A binder for this site on a bacterial FAD-binding FR-type domain-containing protein has a mixed surface to match. The target's strands and loops present hydrophobic side chains and hydrogen-bonding groups, with charges of both signs close by. A 71-residue minibinder has to complement that chemistry with side chains that also fit the space.

Target sequence: MSSAAAAGNPWANPYLIQSATIVEKIREAEDIDTYRLRFVDEQVRRSYRFAAGQFNMVYLFGVGEVAISIVSDPDEPESLDHTIRVVGRVTKAIADLKPGDVLGIRGPFPERSSAQARGTLHEGF

Starting binder: PEAFLRELDNLDISALTPDERAHFFNARGKFRGLVRRLKEHGSLSEEQMEAYRALENFLKQVIRIARARNQ

A model of the two together, with the target as the first chain:
């Protein structure tokens, strides 16, 4: 078992799911929307940190998860945006969601190769 | 809200995957915290109320899914 920091610090274990609400859904293009998210817990929101190029696993209860790059400004970390293209089963189900719906978030994780990001941002333009 | 929390505590989650259980536990915990705050302070901030409503709706969905799988 890891240190006690994992139990008391939401950032100590990036694999723990944190609940986030969709506060805005913005159409960018056909089959591409930006989801503006807000963690439901204030401590998580205030402590969340990421760097340009990092990604989260965006989890939809009952369906699955996908790796999606973080596109919001790391200098304004309380605003968390993911731009998601519909490319498969999980992203199609996410596209049915509306403001007020809840997603799970794991991360942030270091930059990945283009193969890791292929199904979320690059495949099927 | 106390009856709903009891329903959540009694929910049979054996048919949920480990990831689904993890998300359910996180959401239930945050919702319970908001219910406690509401009882102690008589009100929630606008931001807290938004979280309350979102979590409530989400948790109702979890109940439906878990029960459907147990049938």
């Amino acid at each position: 078992m890891s240190s006690a920091a994992a139990a008391g610090n939401p950032w100590a274990n990036p694999y723990l799911i944190q609940s986030a609400t969709i506060v805005e859904k913005i159409r960018e293009a056909e089959d591409i929307d930006t989801y503006r998210l807000r963690f439901v817990d204030e401590q998580v929101r205030r402590s969340y940190r990421f760097a340009a190029g990092q990604f989260n696993m965006v989890y939809l209860f009952g369906v699955g998860e996908v790796a999606i790059s973080i596109v919001s400004d790391p200098d304004e970390p309380e605003s968390l945006d993911h731009t998601i293209r519909v490319v498969g089963r999980v992203t199609k189900a996410i596209a049915d969601l509306k403001p007020g719906d809840v997603l799970g978030i794991r991360g942030p994780f270091p930059e990945r190769s283009s193969a890791q990001a292929r199904g979320t941002l690059h495949e099927g333009f | 809200p106390e009856a709903f929390l009891r329903e959540l505590d009694n929910l049979d989650i054996s048919a949920l995957t480990p990831d689904e259980r993890a998300h359910f536990f996180n959401a239930r915990g945050k919702f319970r915290g908001l219910v406690r705050r509401l009882k102690e302070h008589g009100s929630l901030s606008e931001e807290q109320m938004e979280a309350y409503r979102a979590l409530e709706n989400f948790l109702k969905q979890v109940i439906r899914i878990a029960r459907a799988r147990n049938q």

All structures and outcomes here reflect how a structure prediction model sees the interface, and none is a laboratory measurement.

In the starting design, the binder's helix 2 runs past the target's Ile17, Ser19 and Tyr59, while helix 3 meets the target's Arg38, Val40 and Val102. Both helices reach the target's Phe61. Substitutions always refer to the binder, and each variant is built on and compared with the incumbent, the best design so far.

## Variant 1

Q: What does Glu47Gln/Val62Ile, a pair of substitutions in helix 3, do to the starting design?

A: It makes the design far less likely to bind, by the model. Glu47 forms salt bridges with the target's Arg38 and Arg45, and Val62 rests against the target's Phe61. Glutamine gives up the charge and isoleucine adds bulk. Either could be costly, but the variant cannot be placed reliably enough to tell.

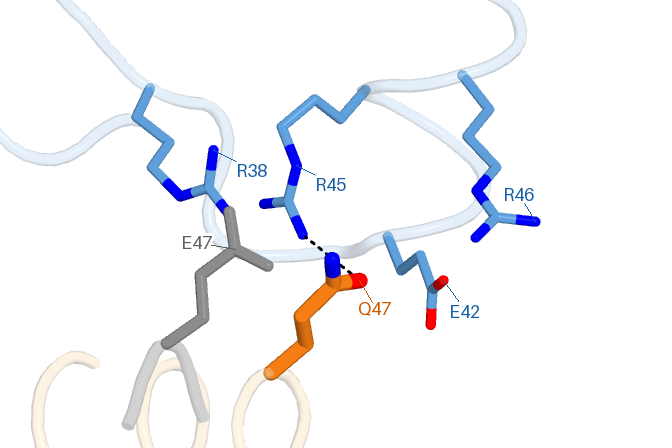
Glu47Gln, with the old side chain gray, the new one orange, and the target's Arg38, Glu42, Arg45 and Arg46 blue. Dashes in these pictures mark polar contacts in a single prediction; a bond that most other predictions lack is treated as absent in the text.

## Variant 2

Q: How does Glu20Met/Glu47Tyr, spanning helices 2 and 3, compare?

A: It ranks higher and becomes the incumbent. Met20 loses glutamate's hydrogen bond to the backbone of the target's Gly62, but keeps its own backbone bond to the target's Tyr59 and still lies against the target's Phe61 and Gly62. A nonpolar chain plausibly suits that aromatic neighborhood. Tyr47 trades the salt bridges for packing along the target's Arg38, Glu42 and Arg45, with hydrogen bonds to Arg45 and the target's Phe39 backbone. Either substitution could account for the gain.

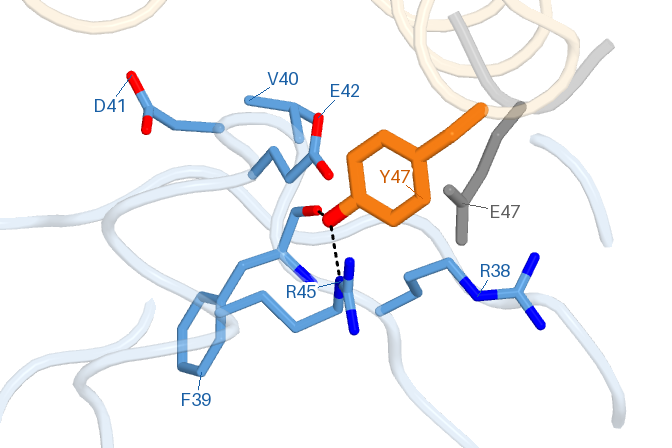
Glu47Tyr beside the target's Arg38, Phe39, Glu42 and Arg45.

## Variant 3

Q: What follows from Ala22Phe/Val62Lys, in helices 2 and 3?

A: The modelled interaction gets much weaker. Ala22 only grazes the target's Ile17, so phenylalanine puts a large ring at the edge of the interface. Lys62 brings a charge to a position where valine meets the target's nonpolar Phe61. Crowding and a misplaced charge are both conjectures, since no dependable pose emerges.

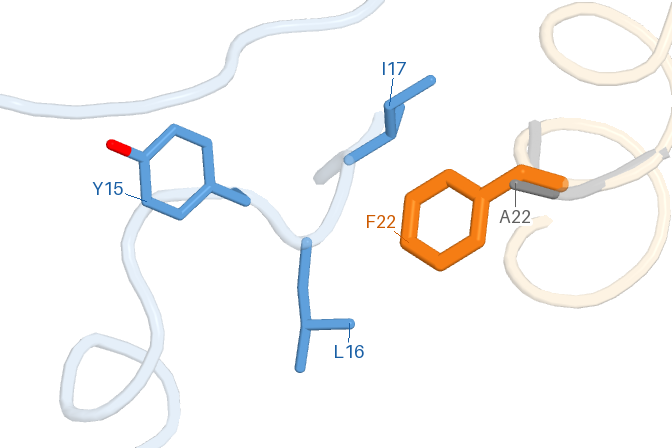
Ala22Phe laid onto the incumbent's pose, near the target's Tyr15, Leu16 and Ile17.

## Variant 4

Q: Where does Asp19Glu/Tyr47Glu, in helices 2 and 3, rank?

A: It ranks far lower, and its placement on the target is uncertain. Asp19 touches the target's Tyr59 and pairs with the target's Arg106, close to the like charge of the target's Glu65. An extra methylene might upset that balance. Position 47 also gives up its tyrosine ring for the starting glutamate, so the two effects are entangled.

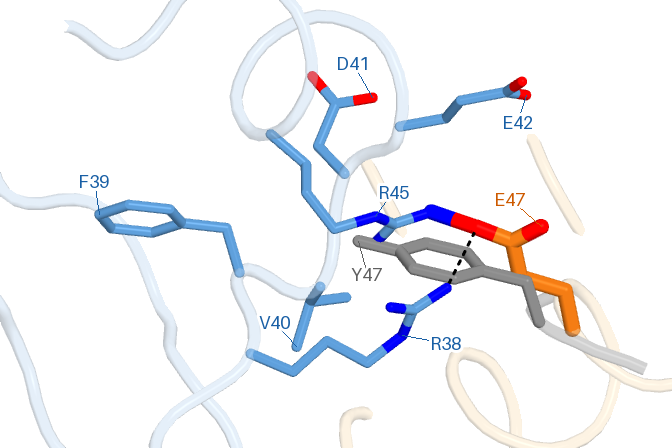
Tyr47Glu with the target's Arg38, Phe39, Glu42 and Arg45.

## Variant 5

Q: What is the effect of Ala54Thr alone, in helix 3?

A: By the model, binding becomes far less likely. The methyl group of Ala54 sits against the target's Thr21, and threonine adds a hydroxyl and a methyl close to the helix backbone. The model finds no convincing arrangement for the variant, which suggests that this spot has little room for a branched, more polar side chain.

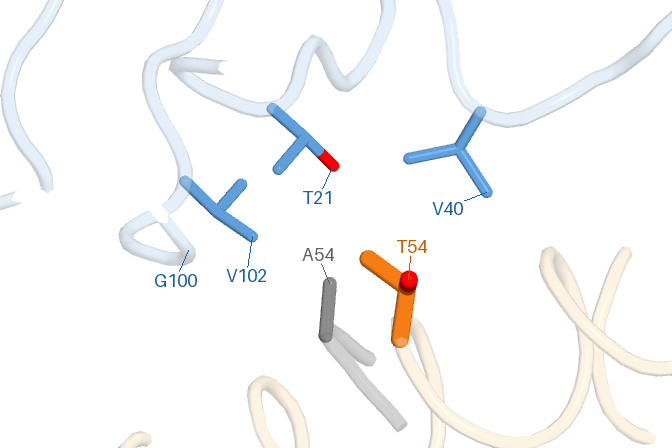
Ala54Thr among the target's Thr21, Val40, Gly100 and Val102.

## Variant 6

Q: How does the design respond to His23Val in helix 2?

A: It drops far below the incumbent. His23 contacts the target's Ile17, Tyr59, Phe61 and Leu103 and hydrogen-bonds to the target's Ser19. Valine keeps the first three but reaches neither Leu103 nor Ser19. The binder's Asp19 and Met20 also lose their contacts with the target's Tyr59, although its Arg69 gains a hydrogen bond to the target's Gly62 backbone. A short, beta-branched side chain probably fills this space poorly.

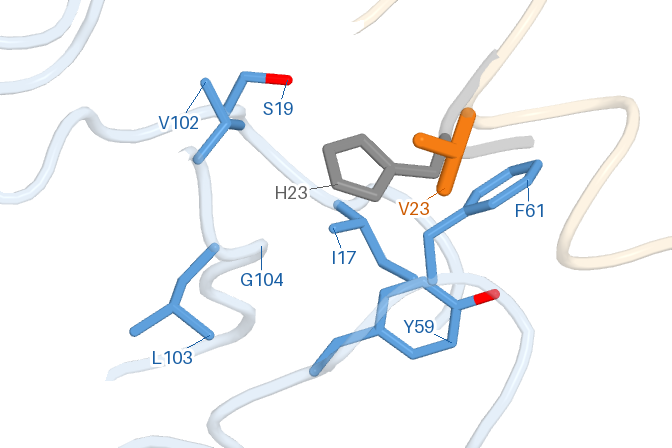
His23Val facing the target's Ile17, Ser19, Tyr59, Phe61 and Leu103.

## Variant 7

Q: What happens with Leu16Phe/Tyr47Glu, in the loop before helix 2 and in helix 3?

A: The modelled interaction gets much stronger, and both substitutions carry forward. Leu16 hardly reaches the target's Phe61, whereas Phe16 packs against it, ring to ring. Glu47 replaces the tyrosine contacts with a salt bridge to the target's Arg45. Elsewhere, the binder's His23 gains contact with the target's Gly104, and the binder's Arg69 hydrogen-bonds to the target's Gly62 backbone. Better coverage of Phe61 is an attractive explanation, though Phe16 is not tested alone.

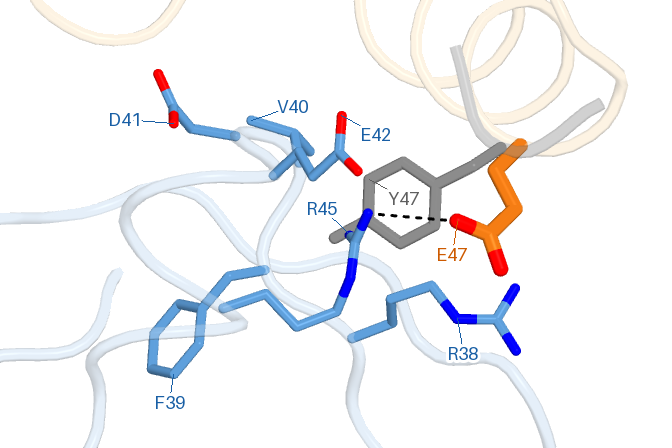
Tyr47Glu near the target's Arg38, Val40, Glu42 and Arg45.

## Variant 8

Q: How does Met20Leu/His23Val, on neighboring turns of helix 2, fare?

A: This variant ranks far lower and has no trustworthy pose. Met20 lies along the target's Phe61 and Gly62, and branched leucine may fit there differently. Valine again removes the histidine that reaches the target's Ser19 and Leu103. His23Val is damaging alone in variant 6 and could explain this result too, leaving the effect of Leu20 unknown.

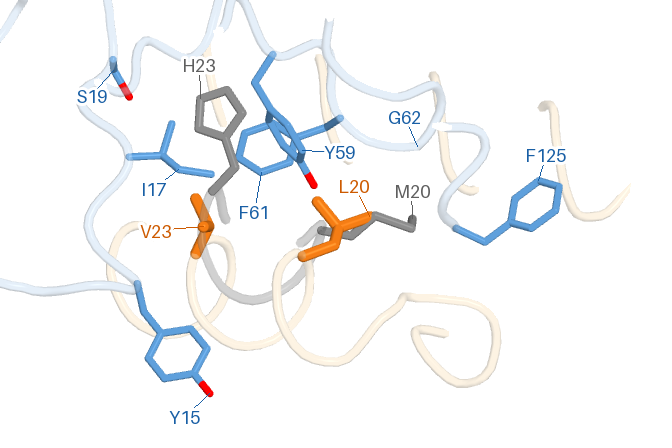
Met20Leu/His23Val with the target's Ile17, Ser19, Tyr59, Phe61 and Gly62.

## Variant 9

Q: What does the model make of Asn26Gln/Val62Leu, in helices 2 and 3?

A: It judges the variant far less likely to bind. Asn26 hydrogen-bonds to the target's backbone at Ile17 and Ser19, and to the target's Gln18 and Ser19 side chains. Glutamine carries the same amide one carbon farther out, which could spoil these directional bonds. Leu62 also adds bulk where valine meets the target's Phe61. Without a reliable structure, neither explanation can be checked.

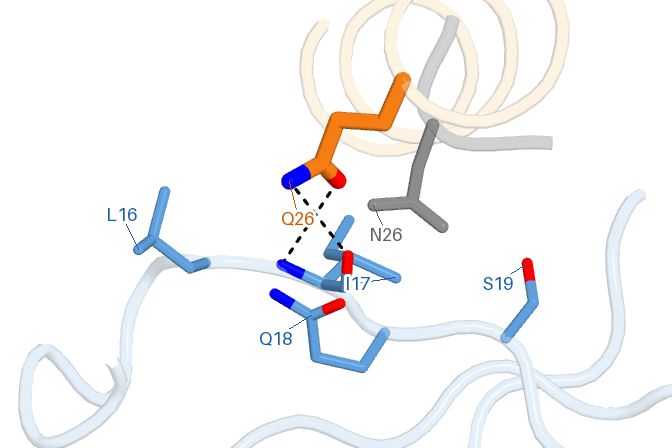
Asn26Gln alongside the target's Leu16, Ile17, Gln18 and Ser19.

## Variant 10

Q: Where does Phe16Leu/His23Leu, in the loop and helix 2, land?

A: It ranks about level, so the incumbent stays. Leu16 only brushes the target's Phe61, and the binder's Arg69 loses its hydrogen bond. Leu23 cannot hydrogen-bond to the target's Ser19 and no longer meets the target's Leu103, but it packs against the target's Ile17, Ser19, Tyr59, Phe61 and Gly104. Nonpolar packing can apparently stand in for histidine here, though opposing effects of the two substitutions could be cancelling.

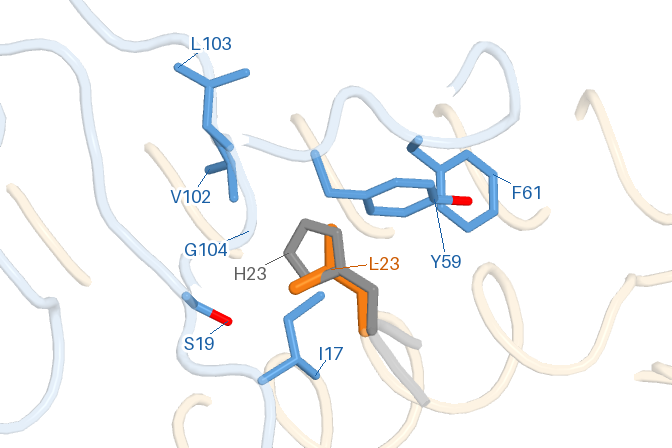
His23Leu amid the target's Ile17, Ser19, Tyr59, Phe61 and Gly104.

## Variant 11

Q: What comes of Asn26Tyr/Leu55Val, in helices 2 and 3?

A: The modelled interaction is much weaker, with no well-defined complex. Tyrosine puts a bulky ring in place of the compact amide that bonds to the target's Ile17, Gln18 and Ser19. Valine shortens the side chain that reaches the target's Val40. Both changes plausibly remove useful contacts, but their shares are unknown.

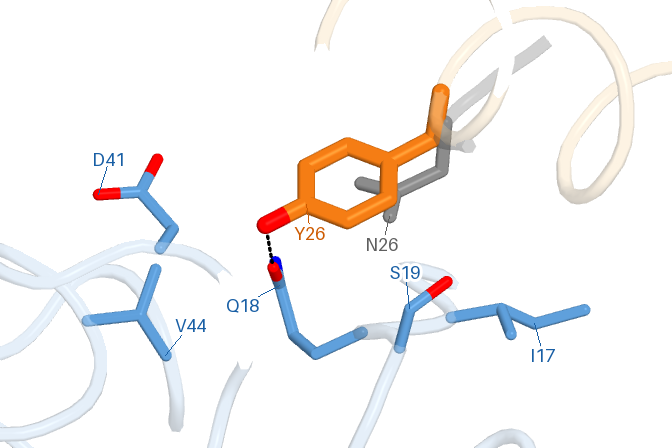
Asn26Tyr with the target's Ile17, Gln18, Ser19, Asp41 and Val44.

## Variant 12

Q: How does Leu55Ile, by itself in helix 3, compare?

A: It ranks far lower. Leu55 rests on the target's Val40, whereas Ile55 contacts the target's Val102 instead. The two residues are isomers, so shape is the likely cause: branching next to the backbone appears to direct the same hydrophobic bulk away from Val40.

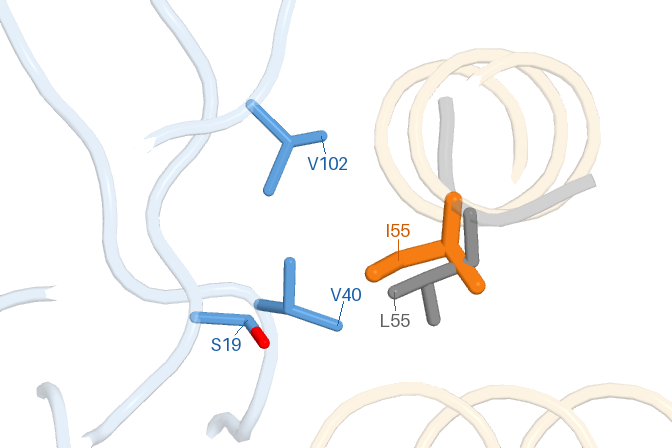
Leu55Ile near the target's Ser19, Val40 and Val102.

## Variant 13

Q: What does Lys30Ala in helix 2 do?

A: The variant is more likely to bind, by the model, and becomes the incumbent. Lys30 lies against the target's Val40 and Asp41 and forms a salt bridge with the latter, while Ala30 just skims Val40. Meanwhile the binder's Gln48 gains a hydrogen bond to the target's Glu42. The local contacts do not explain the gain. Perhaps the salt bridge fails to repay the cost of ordering and desolvating a flexible lysine.

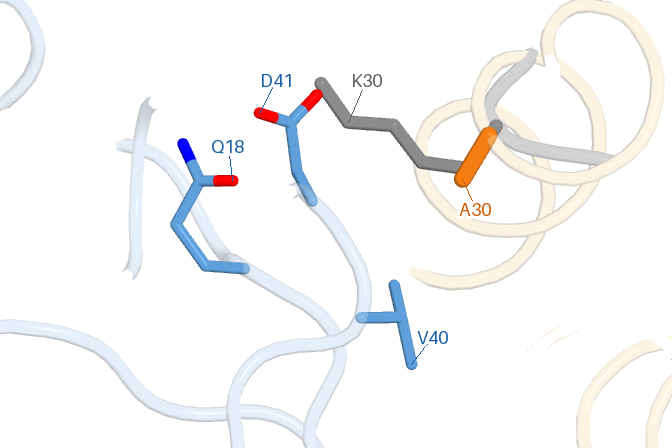
Lys30Ala opposite the target's Gln18, Val40 and Asp41.

## Variant 14

Q: What is the outcome of Phe16Met/His23Tyr, in the loop and helix 2?

A: The modelled interaction weakens sharply. Met16 still meets the target's Phe61. Tyr23 keeps most of histidine's contacts, including the hydrogen bond to the target's Ser19, and adds one to the target's Leu103 backbone. The binder's Phe24 also gains contact with Phe61. However, the binder's Asn26 loses its packing against the target's Ile17 and Gln18 and its hydrogen bond to Gln18. The larger ring may shift helix 2 at Asn26's expense, though Met16 could contribute.

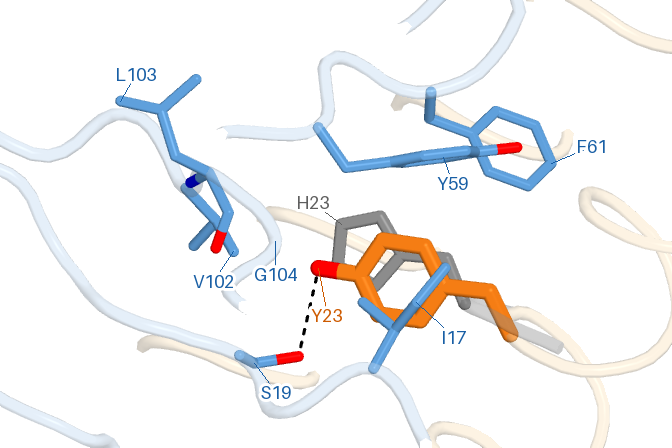
His23Tyr among the target's Ile17, Ser19, Tyr59, Phe61 and Leu103.

## Variant 15

Q: How does His23Met/Glu47Ile, in helices 2 and 3, rank?

A: It roughly ties with the incumbent and is not carried forward. Met23 lacks the hydrogen bond to the target's Ser19, but keeps all of histidine's packing partners and adds the target's Val102. Ile47 loses the salt bridge and makes only glancing contact with the target's Arg38 and Arg45, and the binder's Gln48 loses its hydrogen bond. Added packing may offset the missing polar contacts, or those contacts may matter little.

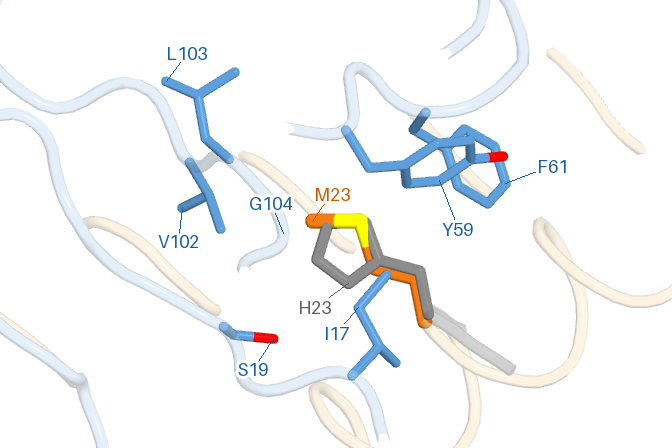
His23Met with the target's Ile17, Tyr59, Phe61, Val102, Leu103 and Gly104.

## Variant 16

Q: What results from Phe16Leu/Gln48Arg, in the loop and helix 3?

A: Binding is far less likely, according to the model. Arg48 turns the hydrogen bond with the target's Glu42 into a salt bridge, but Leu16 scarcely reaches the target's Phe61, and the binder's His23 loses the target's Gly104. Phe16Leu is tolerated alongside Leu23 in variant 10. Either its cost depends on position 23, or arginine is unfavorable here despite its salt bridge.

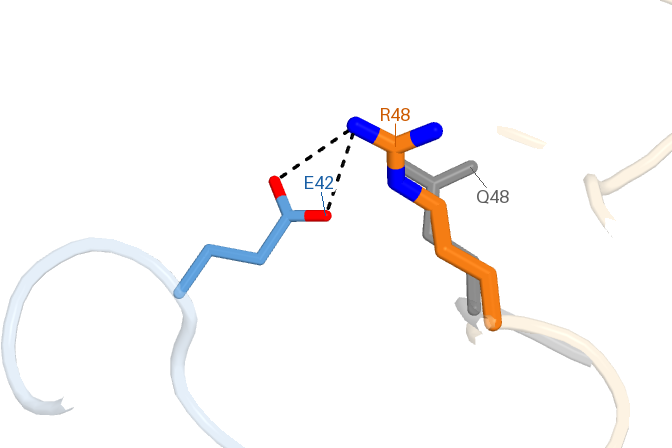
Gln48Arg and the target's Glu42.

## Variant 17

Q: How does the design fare with Glu47Lys/Ile65Thr, both in helix 3?

A: The modelled interaction is essentially unchanged, and the incumbent remains. Lys47 gives up the salt bridge to the target's Arg45 and lies against the target's Arg38, which loses its own bridge to the binder's Glu50. Thr65 keeps isoleucine's contact with the target's Phe61, although the binder's His23 loses touch with that ring. Tolerance of a charge reversal suggests that these salt bridges contribute little in this design.

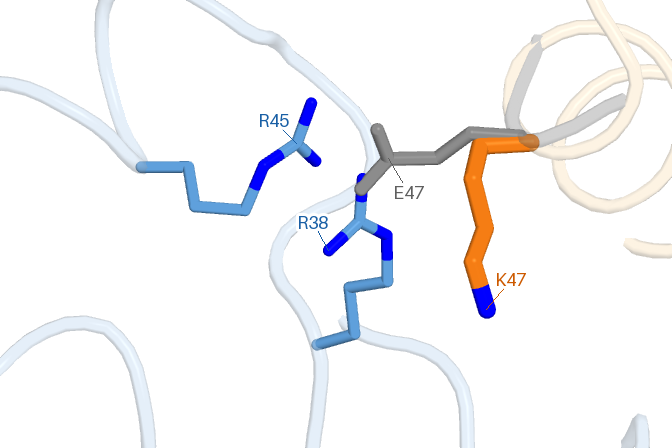
Glu47Lys beside the target's Arg38 and Arg45.

## Variant 18

Q: Where does Asp19Glu/Asn26Arg, both in helix 2, stand?

A: It ranks lower. Glu19 still touches the target's Tyr59 and escapes the like charge of the target's Glu65, but loses the salt bridge to the target's Arg106. Arg26 retains packing and a backbone hydrogen bond at the target's Ile17, but none of asparagine's contacts with the target's Gln18 and Ser19. Both longer side chains seem to miss partners that the shorter ones reach, and either could be responsible.

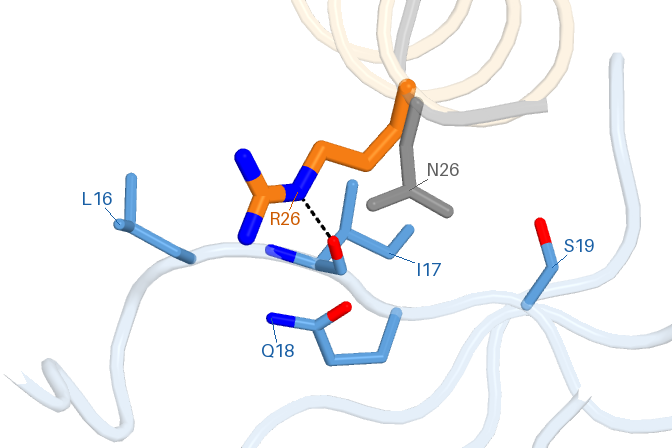
Asn26Arg alongside the target's Leu16, Ile17, Gln18 and Ser19.

## The resulting design

The best design overall is variant 13, which differs from the start by Leu16Phe/Glu20Met/Lys30Ala. It ranks far higher than the start, and its interface is predicted with confidence.

Final sequence: PEAFLRELDNLDISAFTPDMRAHFFNARGAFRGLVRRLKEHGSLSEEQMEAYRALENFLKQVIRIARARNQ

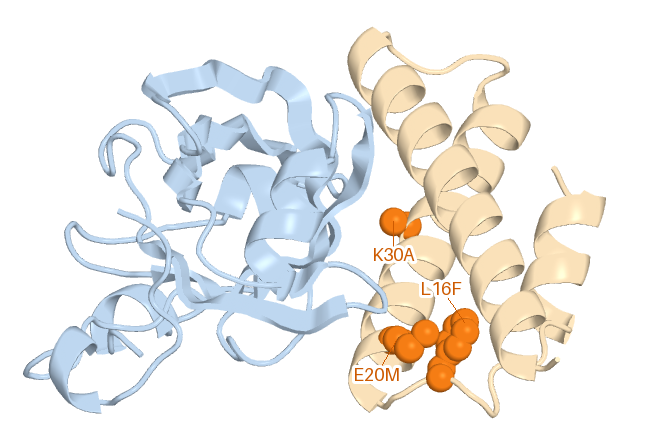
The whole final complex, with the target pale blue, the binder pale orange, and the side chains that differ from the start as orange spheres.

## What the target wants

The predictions favor a hydrophobic surround for the target's Phe61, supplied by the binder's Phe16, Met20, Phe58, Val62 and Ile65, though none of these is tested alone. At binder position 23, they favor a side chain that spans the space between the target's Ile17, Tyr59 and Gly104. Histidine serves, and leucine and methionine hold level in paired substitutions. Valine ranks far lower, as does the one variant with tyrosine.

Elsewhere on the binder, exact shape appears to matter. The model prefers small Ala54 against the target's Thr21 and Leu55 against the target's Val40, and a beta-branched replacement at either position is enough for a large drop. It also appears to favor the short polar side chains of Asn26, bonding to the target's Ile17, Gln18 and Ser19, and Asp19, paired with the target's Arg106. Every variant that lengthens either, or replaces the binder's Val62, ranks lower, always with a second substitution present.

The other charged contacts look more negotiable. Binder position 47 holds glutamate, tyrosine, isoleucine or lysine in competitive variants, and position 30 ranks higher with alanine than with a salt-bridging lysine. Overall, the predictions favor close nonpolar packing and well-placed short polar groups, and give no support to trading either for an extra salt bridge.